# Changing a minibinder against a bacterial CoA-binding domain-containing protein

The target is a bacterial CoA-binding domain-containing protein, or possibly one domain of it: MSNIARILQDSRIIAIVGMSDKPERASHEVADYLLRHGYRVLPVNPALAGRDVLGQRAYATLTQAAAAVAPARIDIVDCFRKPADILPIAEEAIAVKAGCLWLQLDVINEEAAQLARAAGLDVVMDHCTKIEHRKLAVAA

The starting design was a 66-residue minibinder: DEDDDDDELFEDYLDALELFEAVMSEPGEDDEIEFERRWWRRYLRELYEDFRRRRRARRRRRRRRR

In silico complex, binder last:
Amino acid sequence: MSNIARILQDSRIIAIVGMSDKPERASHEVADYLLRHGYRVLPVNPALAGRDVLGQRAYATLTQAAAAVAPARIDIVDCFRKPADILPIAEEAIAVKAGCLWLQLDVINEEAAQLARAAGLDVVMDHCTKIEHRKLAVAA
Amino acid sequence: DEDDDDDELFEDYLDALELFEAVMSEPGEDDEIEFERRWWRRYLRELYEDFRRRRRARRRRRRRRR
Repeated sequence: MSNIARILQDSRIIAIVGMSDKPERASHEVADYLLRHGYRVLPVNPALAGRDVLGQRAYATLTQAAAAVAPARIDIVDCFRKPADILPIAEEAIAVKAGCLWLQLDVINEEAAQLARAAGLDVVMDHCTKIEHRKLAVAA
Repeated sequence: DEDDDDDELFEDYLDALELFEAVMSEPGEDDEIEFERRWWRRYLRELYEDFRRRRRARRRRRRRRR
């Protein structure tokens, strides 16, 4: 079983950093899929804080989202932000002791990945949580 | 009756194309919309390749086309 498959199979709570309330946006498409497949989804975007998106309360920061589910942890921090914005997100994911830093399609940041790995997090880059989850369903 | 009629397998790809068209139709070229366009181009490619892989696997089983 691949590391990606293990991460997805073992995870329950996924934070979507860069969440949008527009249905045609990548983050909205992926969040909807993950909700339909049994994950708890925590939308994170300062612009949406306090609102509901896909029936889920949105948080301004990853720290606030983590507090909302404590003592459970955020298993995956699913990042829909450009590479230049990733390092602060990685630092916050480390601070809340998330399980995995996951960078979406076409998002690569080696500095952030090295920091997260050194702190004990799993790191996935340049992959889509929805696409990889679909691969597990086909294999089953 | 179509032999390789897998309209349902291709339907997810077609639905994704409609959302992609919506993103491509938005005005502007700021960093946010360009990030979305890159993500959707990559997502469509991944989805199409997944569809092709599933189609090859089903054809090799052949039980569904007797």

All structures and changes in binding described here were computed, and none was measured.

## Helix 2 and the center of the interface

Binding after E46->Q was predicted to be on par with that of the parent, here the starting design, so the change was not kept. E46, in the binder's second helix, packed against target I131, and glutamine did the same. A nonpolar neighbor like isoleucine has no use for a charge, which probably explains why removing one mattered so little.

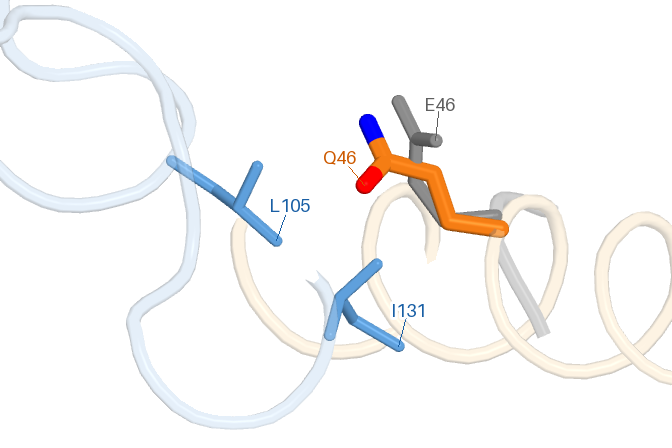
E46->Q beside target L105 and I131, with the old side chain in gray, the new one in orange and target residues in blue. Dashes in these pictures mark polar contacts in a single prediction; a bond that most other predictions lack is treated as absent in the text.

The D15->R + W39->F + W40->F + D50->H variant was predicted to bind tighter than the parent, and it became the new parent. In helix 1, D15 had made no lasting contact, whereas arginine formed a salt bridge with target E29. In helix 2, F39 kept the tryptophan's packing against target A26, F80 and L105 and added C128, but gave up V30 and a hydrogen bond to Q104. F40 lay against target R25 and A26, losing the tryptophan's contact with E29 and its hydrogen bond to the E24 backbone. D50 had only grazed target R134, while histidine packed against target K135 and V138.

The new charge pair, the smaller rings and the added packing could each have helped, but they arrived together, so none can take the credit.

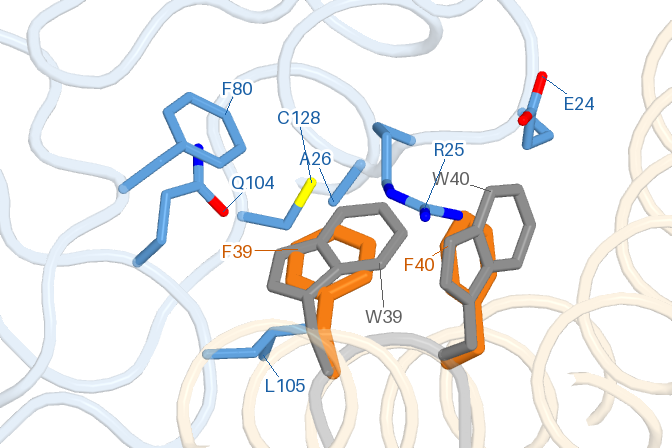
W39->F and W40->F among target E24, R25, A26, F80, Q104, L105 and C128.

## The start of helix 1

Think of E8->I as a predicted upgrade to binding, and one that was carried forward into the parent. E8 had formed a salt bridge with target R134, and isoleucine packed against that arginine instead. Nearby, binder L9 gained contact with target R134 and V138, and binder D5 with V138. Arginine has a greasy stem beneath its charged tip, and covering it, together with the neighboring valine, was apparently worth more than the salt bridge.

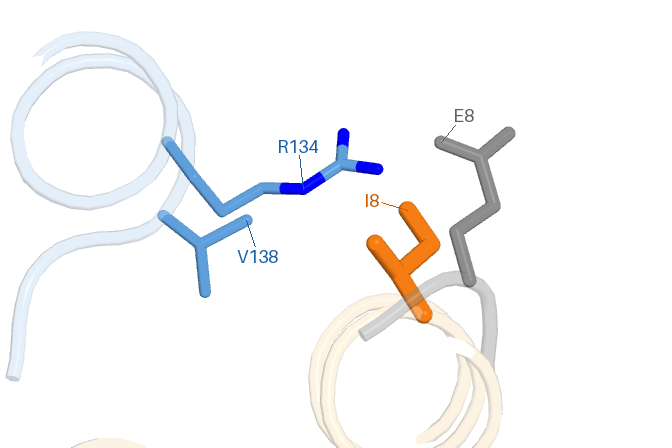
E8->I beside target R134 and V138.

Binding after D4->E was computed to match the parent's, and the parent stayed. Neither acid made steady contact from this spot near the N-terminus, so the extra methylene had little to act on.

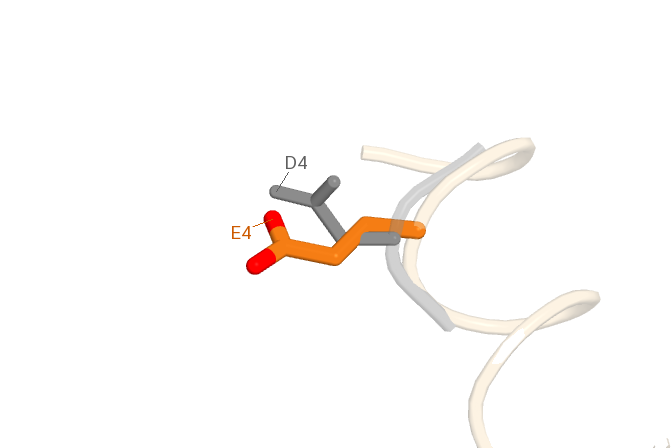
D4->E, with no target residue near enough to be drawn.

## Helix 2, the connecting loop and their neighbors

The L19->V + F40->H + R42->E + R53->A variant was predicted to bind far more weakly than the parent and was dropped. In helix 1, L19 had packed against target E24 and E29, but the shorter valine hardly reached E24. The more polar H40 only brushed the target where phenylalanine had rested on R25 and A26. E42 still touched target L105, but the charge reversal removed the salt bridge to target D126. Position 53 made no steady contact either way. The combined loss of packing and charge pairing probably explains the drop.

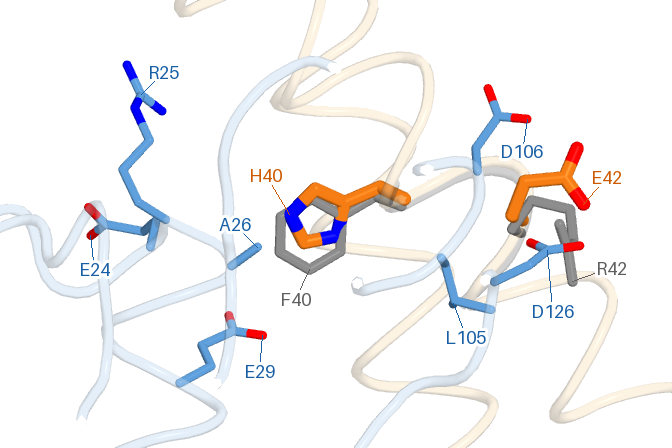
F40->H and R42->E with target E24, R25, A26, E29, L105, D106 and D126.

R52->L was a neutral change for predicted binding and was not kept. This helix 2 position had no stable contact with the target, so the new leucine found nothing there to pack against.

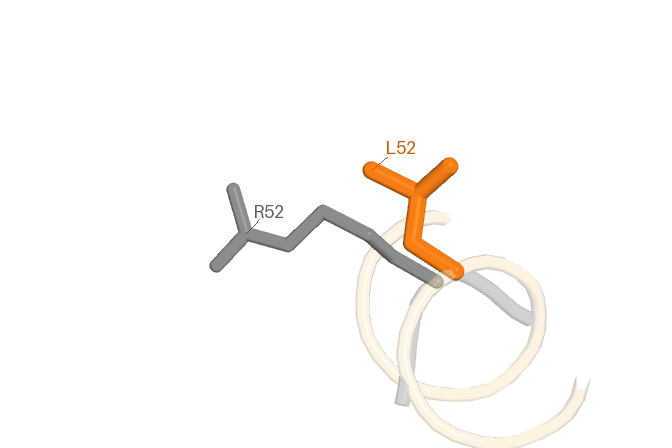
R52->L, with no target residue within drawing range.

After E26->S + L47->N + R62->L + R64->A, modelled binding was about level with that of the parent, which remained in place. Serine in the binder's loop gave up the salt bridge between E26 and target R25. In helix 2, N47 traded leucine's packing on target I131 for a hydrogen bond to target K130, while binder Y43 moved its own hydrogen bond from K130 to target E29. Positions 62 and 64 stayed clear of the interface. Either the loop's salt bridge and the leucine's packing were dispensable, or the new contacts made up for them.

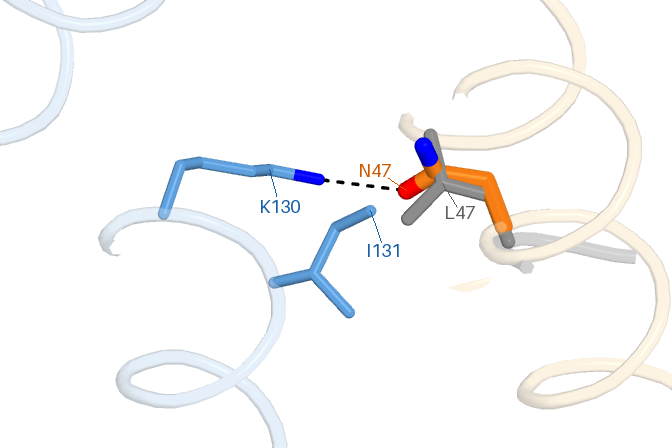
L47->N beside target K130 and I131.

The F39->M + R42->Y + E46->K + R54->L variant was expected to bind much more weakly than the parent and was set aside. It could not be placed on the target with confidence, so only the parent's contacts offer clues. There, F39 sat against target A26, F80, Q104 and L105, and R42 paired with target D126. E46 touched target I131, and R54 packed on target V138 and hydrogen-bonded to the A139 backbone. Replacing a rigid ring with flexible methionine while removing both arginines may have loosened helix 2 along its length.

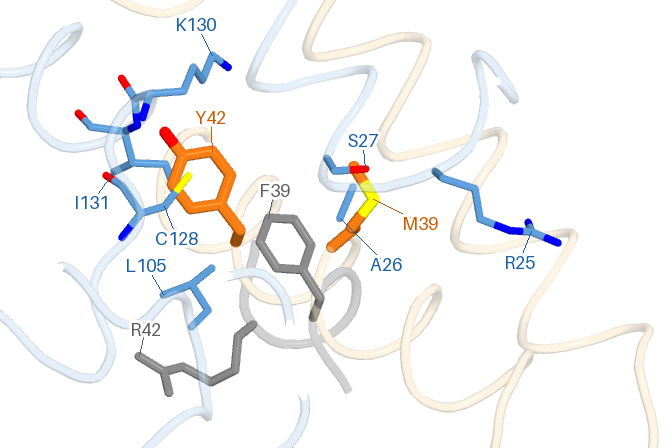
F39->M and R42->Y laid onto the parent's pose, near target R25, A26, L105, C128, K130 and I131.

Think of R15->M + E26->L + I33->V + E36->D as a predicted downgrade, which left the parent unchanged. M15 still touched target E29 but could not form a salt bridge, and L26 lost the one to target R25. Position 33 only skimmed R25 with either side chain. D36 kept its hydrogen bond to the target A26 backbone and gained a salt bridge with R25, while binder D12 lost its bridge to target R134. Since E26 had been replaced before without a net cost, the lost charge at position 15 is a likelier cause, though it was not tested alone.

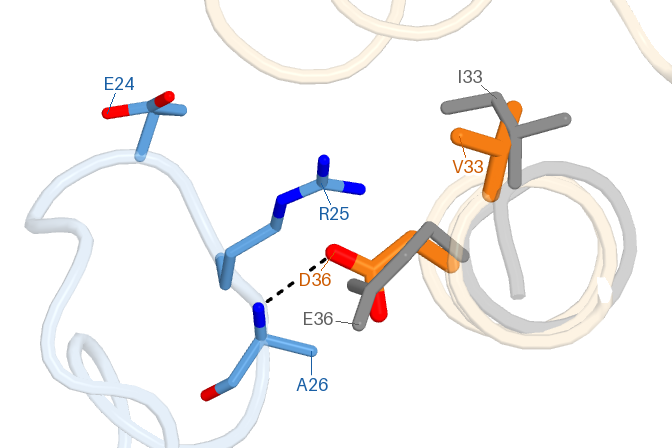
E36->D and I33->V near target E24, R25 and A26.

Predicted binding after R42->S was worse than the parent's, so the arginine stayed. Serine still touched target L105 and made a hydrogen bond to target D106, but the salt bridge to target D126 was gone. Binder R38 also lost its bridge to D106. This single change suggests that the acidic patch favors a long, positive side chain at position 42, in line with the poor showing of the variants carrying glutamate or tyrosine there.

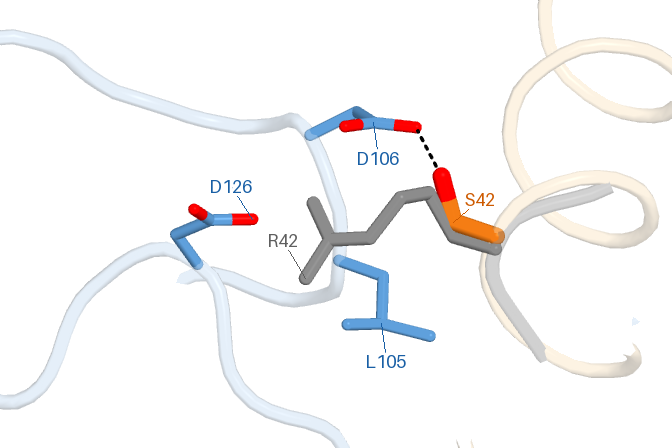
R42->S with target L105, D106 and D126.

## Inner and outer faces of the helices

Compared with the parent, the R15->Q + V23->P + E26->Y + R53->W variant was predicted to bind far more weakly, and it was not kept. Its position on the target was uncertain. The changes removed the charges that had paired binder R15 with target E29 and binder E26 with target R25. V23 had only grazed the target and R53 had no steady contact, but proline lacks the backbone NH that a helix relies on and may have disturbed the end of helix 1.

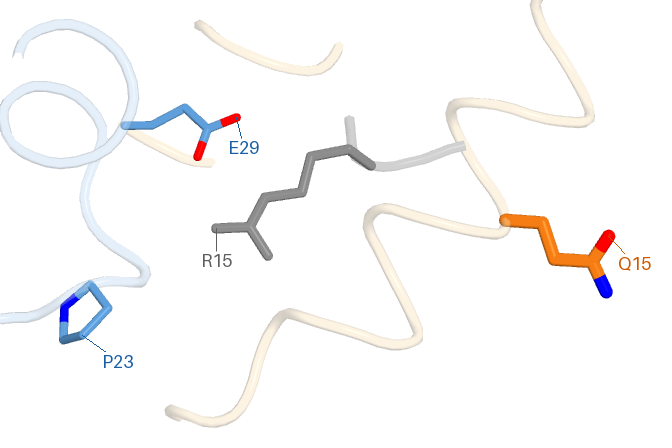
R15->Q laid onto the parent's pose, beside target P23 and E29.

I8->Q + R38->L + F39->L + F40->Y amounted to a large predicted downgrade and was discarded. No reliable binding arrangement emerged. In the parent, I8 covered target R134, R38 paired with target D106, F39 lay against the patch around target F80 and L105, and F40 rested on target R25 and A26. A more polar residue at 8, a lost charge at 38, a lost ring at 39 or an added hydroxyl at 40 could each have contributed.

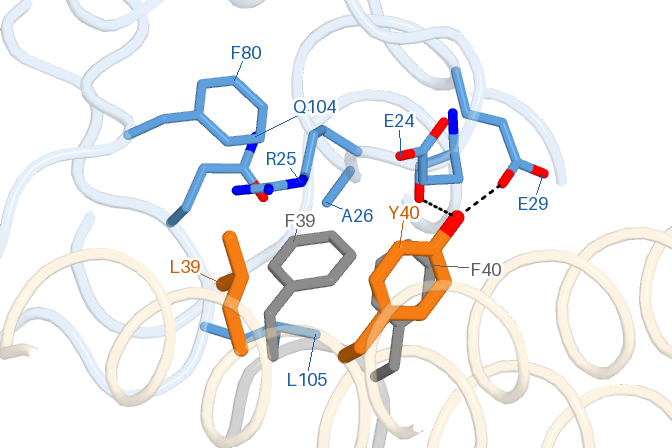
F39->L and F40->Y with target E24, R25, A26, E29, F80, Q104 and L105.

Binding after D7->R was predicted to be on par with the parent's, and D7 was retained. Although next in sequence to binder I8, this position made no steady target contact with either charge. Adjacent residues in a helix point about 100 degrees apart, so they can play very different roles.

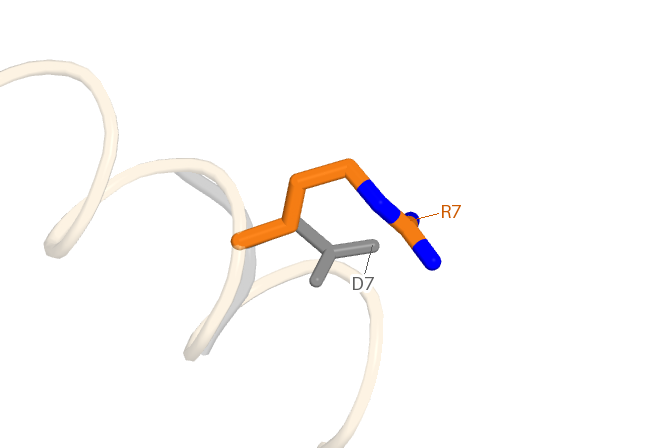
D7->R, with no target residue close enough to show.

The F10->L variant and the parent were computed to bind about equally, so the parent stood. Neither side chain engaged the target from this helix 1 position, which suggests that the ring was adding little to the interface.

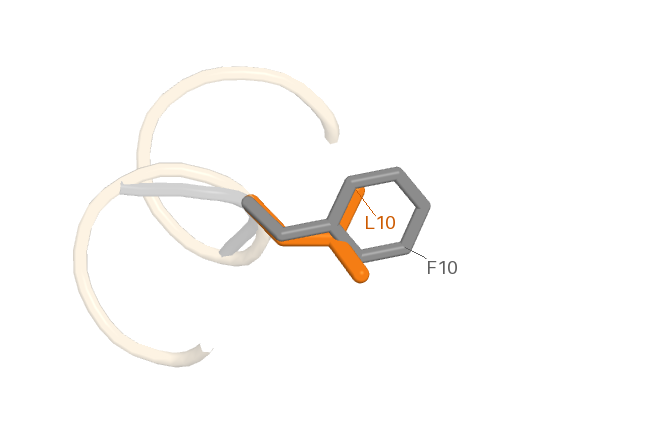
F10->L, with no target residue in range to be drawn.

## The flanks of the interface

Think of D12->I + R38->Q + R42->M + H50->N as a steep downgrade in predicted binding, and one that was not adopted. The variant's placement on the target was too uncertain to read contacts from. In the parent, D12 formed salt bridges with target K130 and R134, R38 with target D106, and R42 with target D126. H50 packed against target R134 and K135 and hydrogen-bonded to the V138 backbone. Neutral replacements cannot form salt bridges, which probably cost the binder its hold on both the basic and acidic patches.

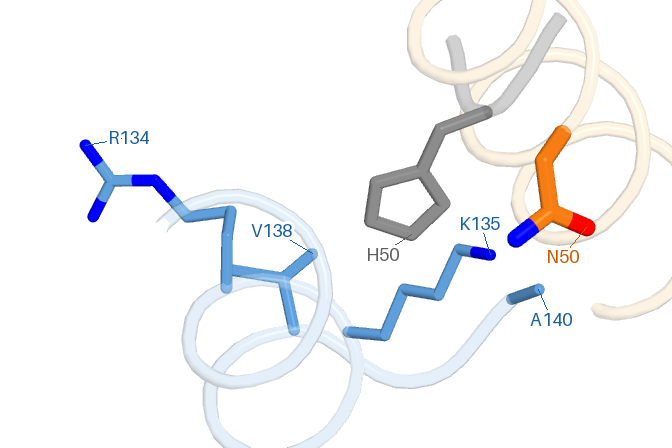
H50->N laid onto the parent's pose, near target R134, K135, V138 and A140.

Modelled binding after L19->F + E26->K + R38->K + F40->I was far worse than the parent's, and the variant was dropped. F19 kept leucine's contacts with target E24 and E29 and added P23. K26 paired with target E24 but brought its positive charge close to target K22 and R25. K38 touched target D106 without arginine's salt bridge, although binder R42 picked one up there. I40 lost the ring's packing on target R25 and A26 and hardly met E24. That lost packing and the repulsion in the loop are plausible causes.

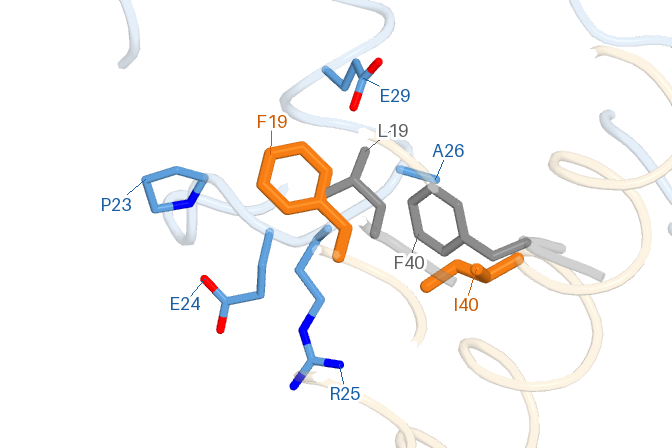
L19->F and F40->I among target P23, E24, R25, A26 and E29.

The L47->Y variant was predicted to bind more weakly than the parent, so leucine remained. Tyrosine still packed against target I131, but binder L9 and H50 lost contact with target R134, and binder D12 lost its salt bridge to target K130. The bulkier ring may have nudged these neighbors away. That would fit the earlier tolerance of a variant with the small asparagine here.

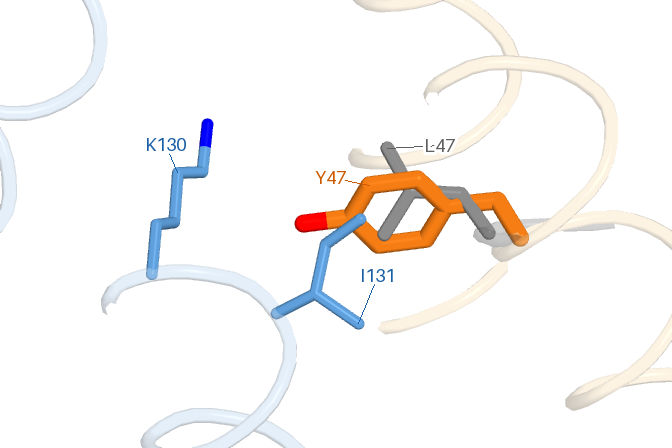
L47->Y beside target K130 and I131.

L19->R + D31->Y + E46->V + R54->I was a major downgrade for predicted binding and was not carried forward. R19 gained a salt bridge with target E29 and a hydrogen bond to the target P23 backbone. Y31, early in helix 2, replaced a salt bridge to target K82 with packing. V46 still touched target I131, and I54 kept target V138 but lost the hydrogen bond to the A139 backbone. Meanwhile, binder D5 and L9 slipped off V138, I8 left target R134, and binder R15 came near the like charge of target K130. These losses apparently outweighed whatever R19 offered.

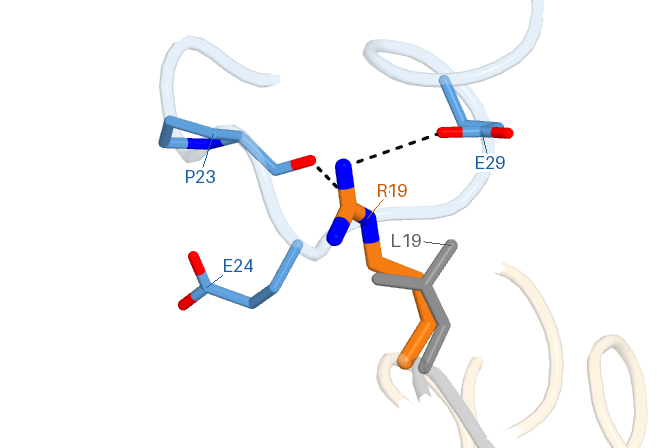
L19->R with target P23, E24 and E29.

## What the target wants from a binder

The best design carried E8->I + D15->R + W39->F + W40->F + D50->H. It had a confidently modelled interface and was predicted to bind far better than the starting design.

Its sequence was: DEDDDDDILFEDYLRALELFEAVMSEPGEDDEIEFERRFFRRYLRELYEHFRRRRRARRRRRRRRR

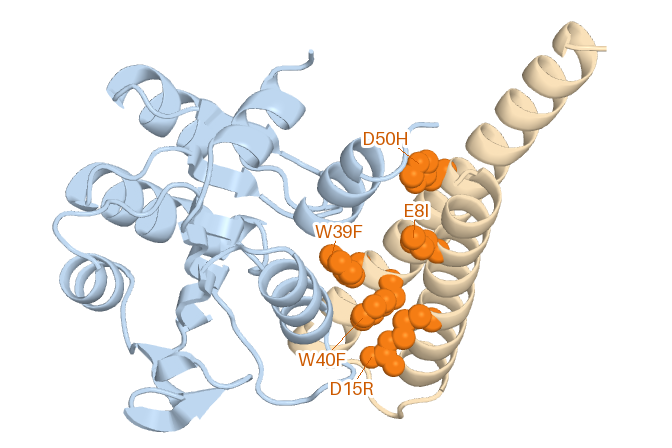
The whole final complex, with the target in pale blue, the binder in pale orange and the side chains that differ from the start as orange spheres.

The predictions favor an aromatic center on helix 2. Binder F35, F39 and Y43 covered the target surface around F80, L105 and I131, while F40 rested on target R25 and A26. F35 and Y43 were never varied. Every variant that replaced F39 or F40 fared far worse, though always with other changes present.

Around that center, they favor complementary charges: binder R15 facing target E29, D31 facing K82, R38 facing D106, R42 facing D126, and D12 facing K130 and R134. R42 had the most direct support. Near target R134 and V138, they favor close packing from nonpolar I8 and L9, alongside H50 and R54, which also hydrogen-bonded to the target backbone.

The predictions argue against shortening or neutralizing R42 and against a bulky ring at binder position 47. Less certainly, they disfavor a positive charge at binder position 26 and proline at 23. Changes at binder positions 4, 7, 10 and 52, which made no steady target contact, left predicted binding about where it was.